Engineer: The target is a DUF1320 domain-containing protein from Idiomarina.

Target sequence: MPYAAIGHLEIRFGVDELEQLAPTADEGESLDSDKLEAALTEATAEMDTFIAVAYSLPLASTPAFLVTVCCDIARFRLWDDSASDEVRKRYEDAISWLRRLAKGEVNLGLPTQEGGSRPQVAVKRTAADRVFTRESLKGF

Starting minibinder: SKSIDELIKELEKAAEEGDKDRAMAILLQIEAGLKELGAKKDFKKAEEYLMKGVELYDEYAKVLKSKEARKVMVSMNRIAEQQ

Predicted structure:
């Protein structure tokens, strides 16, 4: 199951943009849901290559920022070579964040699966990680 | 008042029954609950409920997706995005 759903794309980017990216002729449907789902699935697969470095998949819960990352990546894939500078920048920022996650420079605030390769102490390298105080910080 | 968990279960039931008016009323109650969570700065919990709401919004599109409902969903998303 993707980290984000079609509804997340709709409420974040608007139906007008999605109708441009995923048009359909089907009566009663405003969007090509198969195309949107494929983009979300591909975005999730790309994200998993980074997340799996530090966490066992599937995650126990989906932190909110992963929804944002998934939406930005899917949006970039849907625009493809027509992506504006803003869409491309959001994609690049999402990938940069995923690289830092894989390196242990940031974390999801979830417990690693038992015996994960990254102890929580060793993976915290930024002051921003401290926003999740307390013993449940690692697991939210 | 009803918890947001209870409201989400009631939203699913109204959507299964095709009751657009009841579903819209429940969405407004969920939005009010998310506004309370936002006022308490519990944005993680607000996002968790938004995700459950979006799943129903997609699953029951013929009942739940309207211009009015979308405005409510956008409002809830704005609350949940604050971190």
């Amino acid at each position: 199951m993707p980290y984000a759903a079609i509804g997340h794309l709709e409420i974040r980017f608007g139906v007008d943009e999605l109708e441009q990216l995923a048009p359909t002729a089907d009566e009663g449907e405003s969007l090509d849901s198969d195309k949107l789902e494929a983009a979300l699935t591909e975005a999730t697969a790309e994200m998993d290559t980074f997340i799996a470095v530090a966490y066992s998949l599937p995650l126990a819960s989906t932190p909110a920022f992963l929804v944002t990352v998934c939406c930005d990546i899917a949006r970039f894939r849907l625009w493809d070579d027509s992506a504006s500078d803003e869409v491309r920048k959001r994609y690049e920022d999402a990938i940069s964040w995923l690289r830092r996650l894989a390196k242990g420079e940031v974390n999801l605030g979830l417990p690693t699966q038992e015996g994960g390769s990254r102890p929580q102490v060793a993976v915290k390298r930024t002051a921003a990680d401290r926003v999740f105080t307390r013993e449940s910080l690692k697991g939210f | 008042s009803k918890s947001i968990d209870e409201l989400i279960k009631e939203l699913e039931k109204a959507a299964e029954e095709g009751d657009k008016d009841r579903a819209m009323a429940i969405l407004l109650q969920i939005e009010a609950g998310l506004k309370e969570l936002g006022a308490k700065k519990d944005f993680k919990k607000a996002e968790e409920y938004l995700m459950k709401g979006v799943e129903l919004y997609d699953e029951y599109a013929k009942v739940l997706k309207s211009k009015e409902a979308r405005k409510v969903m956008v409002s809830m998303n704005r609350i949940a995005e604050q971190q």

Analyst: Every structure and outcome here is a computer prediction, with no lab measurement behind it.

Engineer: The first trial changes the binder with K13R, E47N and M51N. True or false: predicted binding gets weaker.

Analyst: False, it becomes far stronger. On binder helix 3, E47 only rests against target A64; N47 keeps that contact and hydrogen-bonds to the backbone of target T62. Residue 51 trades methionine's contacts with target T62 and V67 for a hydrogen bond to target H8. Short, neutral amides may suit this patch, though no change is isolated. Residue 13, on helix 1, has no consistent target contact either way. All three changes enter the baseline.

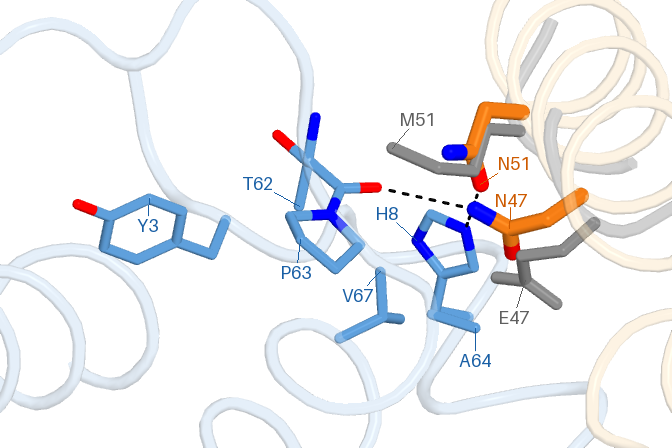
M51N and E47N near target H8, T62, A64 and V67, with old side chains gray, new ones orange and target residues blue. Throughout, dashed lines are the polar contacts of just the one model drawn; the description keeps to bonds found in a majority of the models.

Engineer: True or false: a variant with L50R, R70H and N77K would outperform that baseline.

Analyst: False, it is predicted to do far worse, with no reliable binding arrangement. In the baseline, L50 grazes target I11. On helix 4, N77 lies against I11, while R70 forms a salt bridge with target E10 and touches V15. Histidine is shorter than arginine and mostly uncharged, and the other changes put charges beside a hydrophobic residue. Either could hurt.

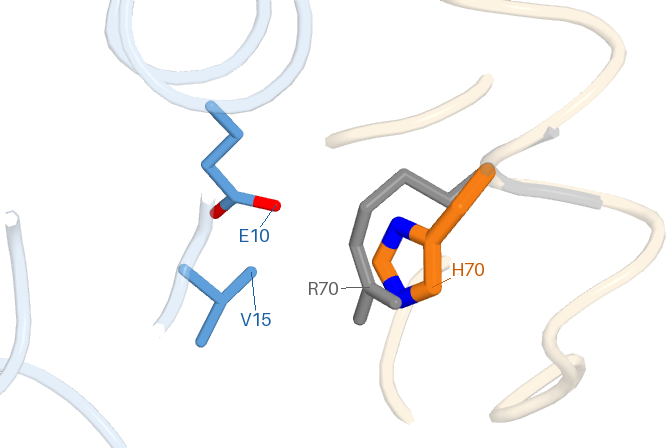
R70H, overlaid on the baseline pose, with target E10 and V15.

Engineer: Are V54Y, D58M and V74L together tolerated without loss of affinity?

Analyst: No, predicted affinity falls sharply and the binder's placement becomes uncertain. On helix 3, V54 sits against target G7 and H8, and D58 touches target I6 and hydrogen-bonds to the G7 backbone. Methionine's side chain cannot replace that bond. V74, on helix 4, contacts target I11. All three replacements are larger, so crowding is also possible.

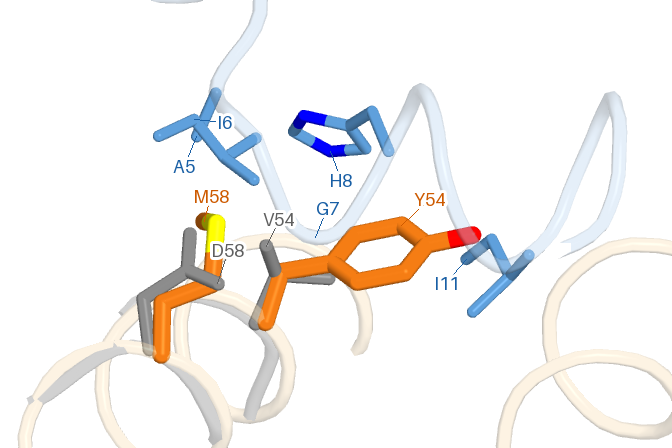
D58M and V54Y, overlaid on the baseline pose, with target I6, G7, H8 and I11.

Engineer: True or false: V54Y with K65Y and N77L weakens predicted binding.

Analyst: True, by a wide margin, and no dependable complex emerges. Binder K65, in a loop, normally lies along target E10 and forms a salt bridge with it, which tyrosine cannot do. Leucine might seem a natural partner for target I11, but its effect at 77 is hidden among the other changes.

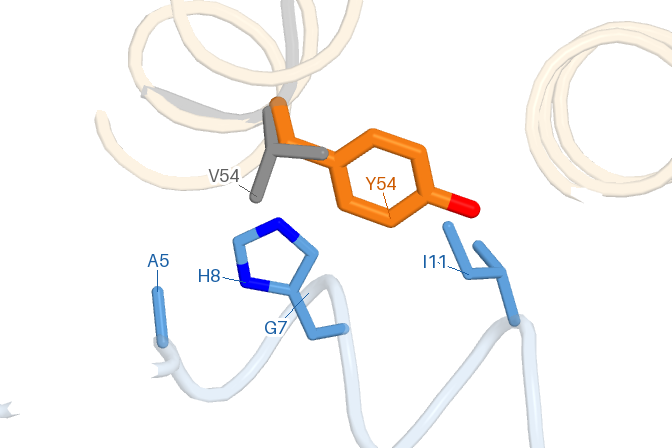
V54Y, overlaid on the baseline pose, with target G7, H8 and I11.

Engineer: True or false: A80V alone would beat the baseline.

Analyst: True, it is predicted to bind better. Residue 80, on helix 4, only brushes target A64 both before and after, so the contacts don't explain the gain. Valine may fill a little more space at the edge of the interface. V80 joins the baseline.

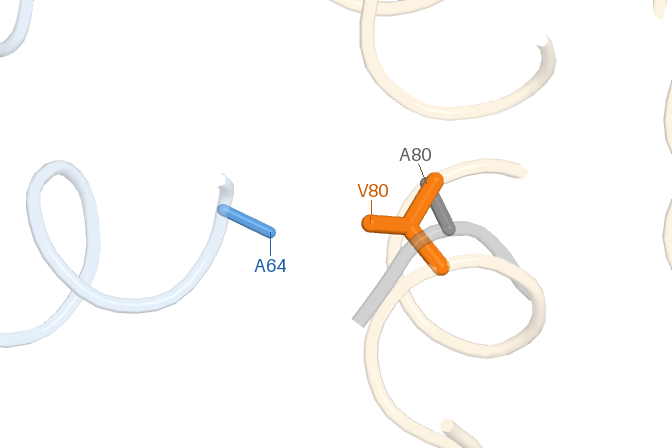
A80V beside target A64.

Engineer: Is N51D tolerated without loss of affinity?

Analyst: No, much of the predicted affinity is lost. Aspartate still hydrogen-bonds to target H8, but binder N47 loses its bond to the target T62 backbone, and binder K65 no longer lies snugly along target E10. The two side chains are nearly the same shape, so the added negative charge is the likely cause, perhaps shifting the binder on this acidic target.

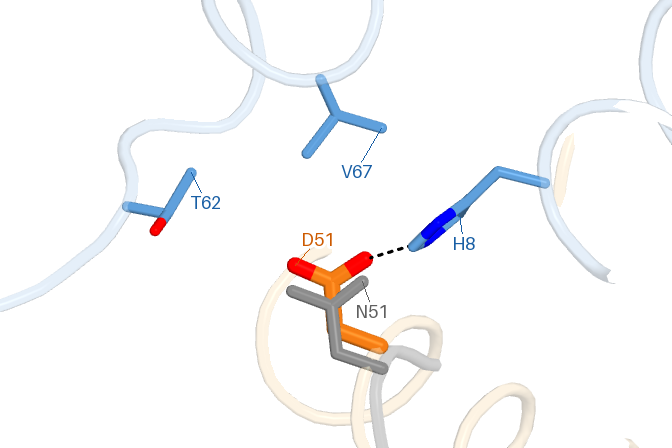
N51D with target H8, T62 and V67.

Engineer: True or false: N47Q, Y57F and V80A together make a weaker binder in the predictions.

Analyst: True, far weaker, with no trustworthy placement. Glutamine lengthens the side chain that bonds to the target T62 backbone and touches A64. Phenylalanine removes the hydroxyl from Y57, which rests on target G7. V80A undoes the earlier gain near A64, but alanine there was compatible with a modelled complex, so that reversal is probably not the whole explanation.

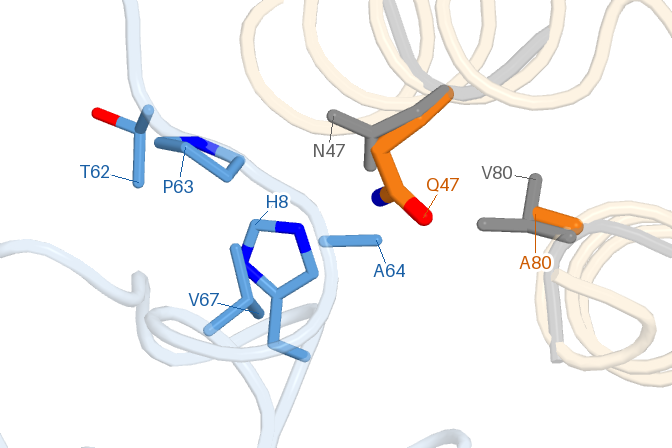
N47Q and V80A, overlaid on the baseline pose, with target T62, P63 and A64.

Engineer: True or false: the V54Q, V74F and N77D variant would outperform the baseline.

Analyst: False, it is predicted to fall far short, and its position is unresolved. Glutamine brings a longer, polar side chain to target G7 and H8. Around target I11, a bulky ring replaces V74 and a negative charge replaces neutral N77. Any of these could disturb a close fit.

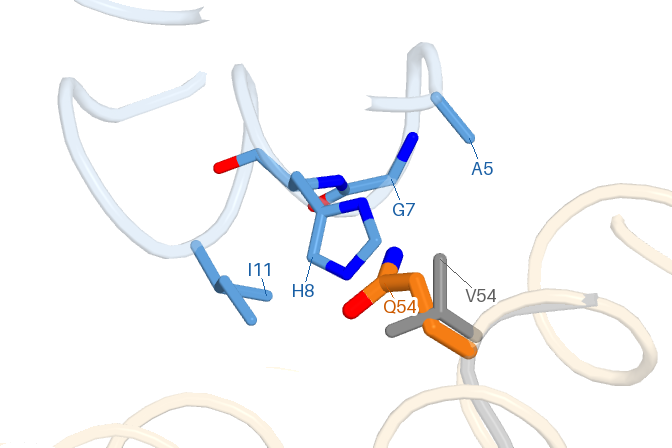
V54Q, overlaid on the baseline pose, with target G7, H8 and I11.

Engineer: Does affinity survive D42E?

Analyst: Yes, predicted affinity is about the same. This binder loop residue makes no lasting target contact in either form, and the change preserves its charge. With nothing gained, the baseline keeps D42.

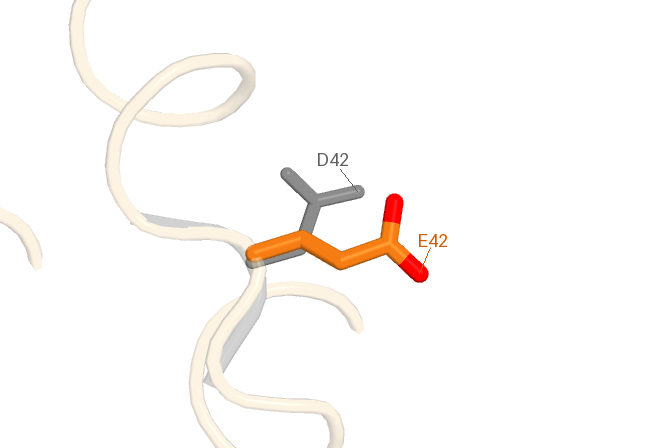
D42E, with no target residue close enough to draw.

Engineer: True or false: D58L weakens predicted binding.

Analyst: True, greatly, and the binder finds no convincing position. Aspartate sits near the like charge of target E10, so removing it looks attractive. But it also touches target I6 and accepts a hydrogen bond from the G7 backbone. Backbone NH groups at the start of a helix often need such a partner, and leucine offers none. That bond appears to outweigh the repulsion, which fits the trial containing D58M too.

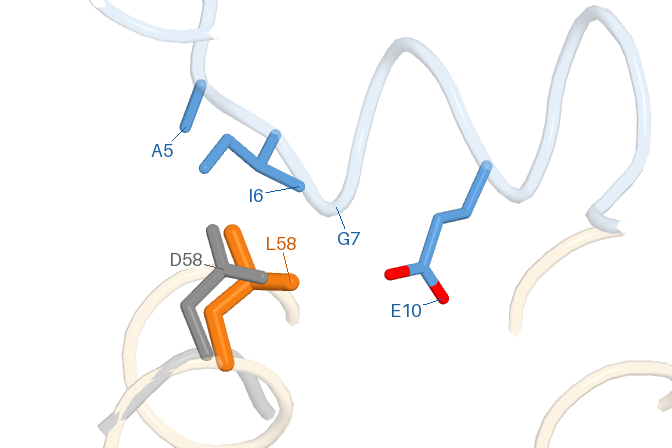
D58L, overlaid on the baseline pose, with target I6, G7 and E10.

Engineer: True or false: V54Y on its own would outperform the baseline.

Analyst: False, it is predicted to do far worse, with no reliable pose. Valine nestles against target G7 and H8. Glycine has no side chain and lets the binder helix come very close, probably leaving no room for tyrosine. This change could suffice to explain both earlier trials containing it, so they say little about their other changes.

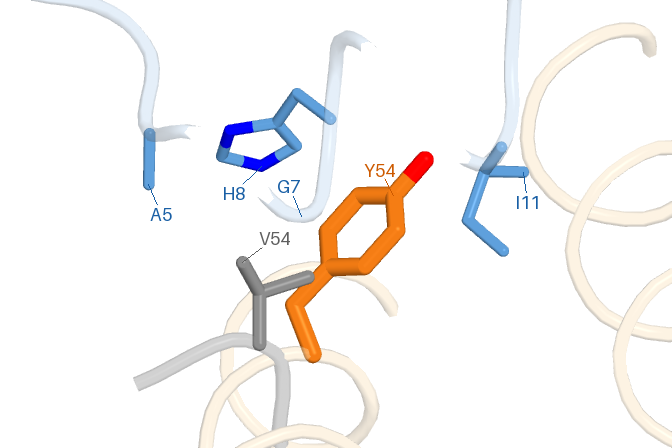
V54Y with target G7, H8 and I11.

Engineer: Are L50F, R70M and N77H tolerated together?

Analyst: No, predicted affinity drops steeply, despite new contacts. F50 reaches target I11, where leucine has no consistent contact in this baseline. M70 settles against target E10 and I11, while arginine only skims E10, G14 and V15. H77 keeps the I11 contact and also touches and hydrogen-bonds to target R12. However, binder N47 loses its bond to T62, K65 its close fit against E10, and V74 its contact with I11. The new contacts seem to displace more useful ones.

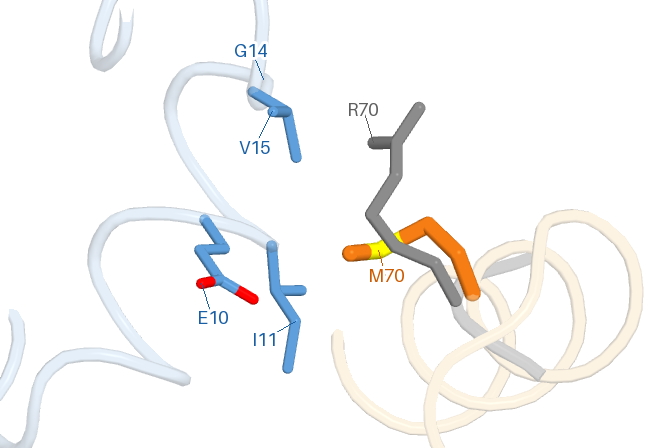
R70M with target E10, I11, G14 and V15.

Engineer: True or false: M73I makes the binder weaker in the predictions.

Analyst: True, much weaker. Both side chains touch target I11 from helix 4, so the contacts alone don't account for it. Flexible methionine may mould around I11 in a way that isoleucine, branched close to its backbone, cannot.

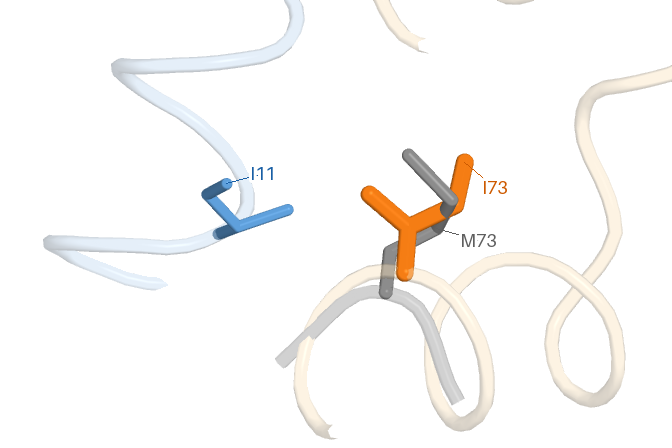
M73I beside target I11.

Engineer: True or false: V54A, K65R and M73R would improve on the baseline.

Analyst: False, the variant is predicted to do far worse and has no dependable placement. Alanine offers target G7 and H8 less surface than valine. Arginine at 65 keeps the charge facing target E10 but alters its shape, and at 73 it puts a charge against hydrophobic I11. Their effects cannot be separated.

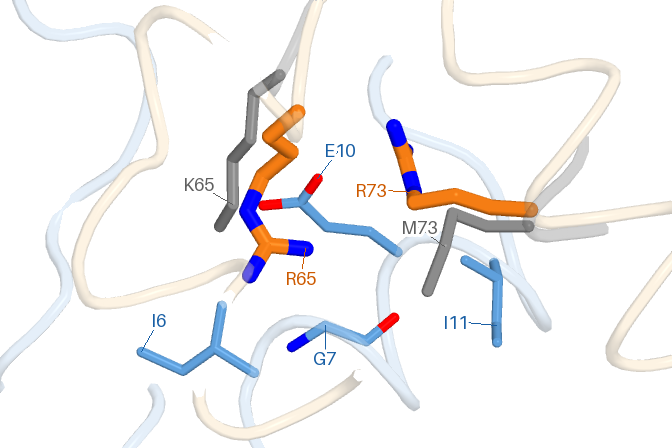
K65R and M73R, overlaid on the baseline pose, with target E10 and I11.

Engineer: Is Y57K tolerated without loss of affinity?

Analyst: No, the predicted loss is large and the complex becomes uncertain. Tyrosine on helix 3 covers target G7. Lysine might in principle pair with nearby target E10, but lacks the broad ring that may shield the glycine or brace the binder itself.

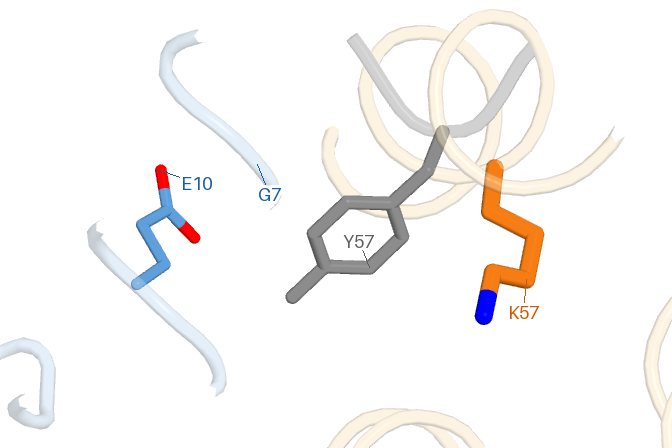
Y57K, overlaid on the baseline pose, with target G7 and E10.

Engineer: True or false: N47M, R70L and Q83H weaken predicted binding.

Analyst: True, severely. M47 still touches target A64 but cannot make asparagine's bond to the T62 backbone. L70 leans on target I11 instead of skimming E10, G14 and V15. At the binder's tail, H83 loses glutamine's faint contact with A64. Binder E81 also loses its salt bridge to target R12. Added hydrophobic contact apparently fails to repay the lost polar interactions.

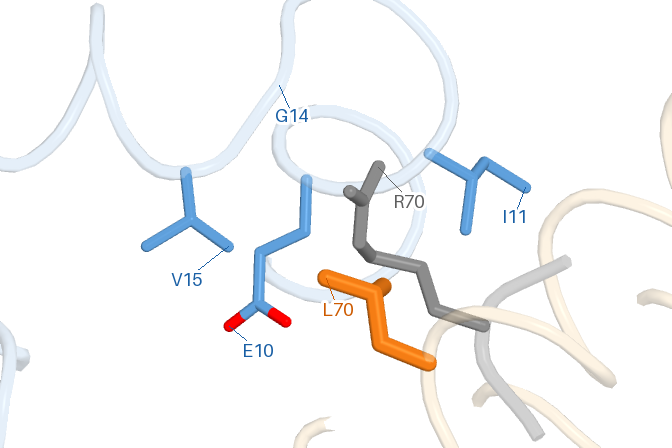
R70L with target E10, I11, G14 and V15.

Engineer: True or false: N51L, K65H and N77I would outperform the baseline.

Analyst: False, predicted binding is far poorer, with no credible arrangement. Leucine cannot supply N51's hydrogen bond to target H8, and histidine is a poor substitute for K65 in the salt bridge to target E10. Isoleucine puts a branched side chain where N77 meets target I11. Which matters most is unclear.

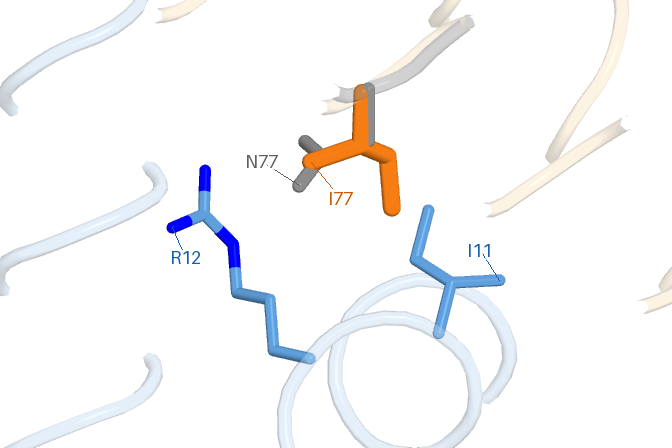
N77I, overlaid on the baseline pose, with target I11 and R12.

Engineer: Are K9A, L34F and G53I tolerated together?

Analyst: Yes, and predicted affinity even improves. These positions, on binder helices 1, 2 and 3 respectively, make no regular target contact before or after, so the interface offers no explanation. Larger hydrophobic side chains and the removal of a flexible glycine may steady the helical bundle, but no single change can be credited. All three are kept.

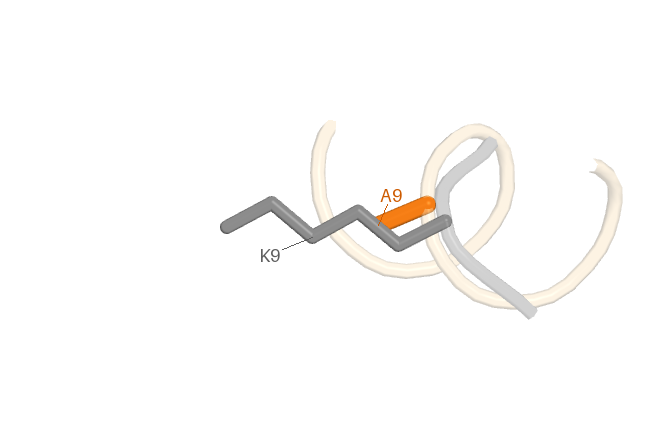
K9A, with no target residue close enough to draw.

Engineer: Which design is best overall?

Analyst: That one, carrying K9A, K13R, L34F, E47N, M51N, G53I and A80V. It is predicted to bind far better than the start, with a confidently modelled interface.

Final sequence: SKSIDELIAELERAAEEGDKDRAMAILLQIEAGFKELGAKKDFKKANEYLNKIVELYDEYAKVLKSKEARKVMVSMNRIVEQQ

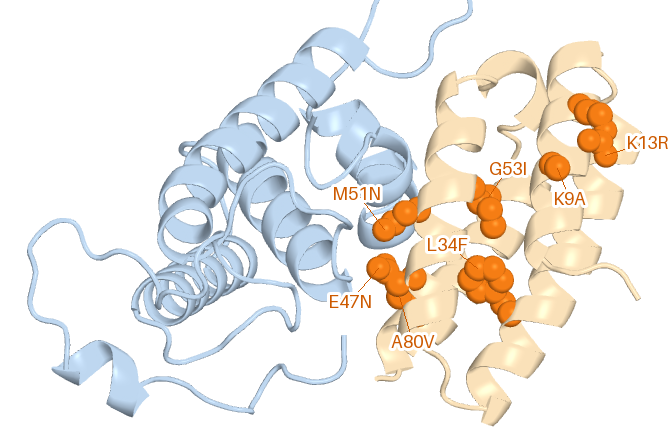
The final complex, with the target pale blue, the binder pale orange and side chains that differ from the start as orange spheres.

Engineer: What does this target want from a binder?

Analyst: The predictions favor neutral amides at binder 47 and 51, bonding to the target T62 backbone and H8. They favor compact V54 against target G7 and H8, Y57 retained, and D58 bonding to the I6 and G7 backbone. Target I11 is covered by binder M73, V74 and N77, with R70 against target V15. Salt bridges join binder K65 to target E10 and binder E81 to target R12, and valine beats alanine at 80. Support for 47, 65, 70, 74, 77 and 81 rests on contacts or grouped changes only.

The single changes argue against a negative charge at 51, a bulky ring at 54, lysine at 57, leucine at 58 and isoleucine at 73. More broadly, the predictions favor keeping the polar anchors over trading them for hydrophobic contact, and leave room for gains away from the interface.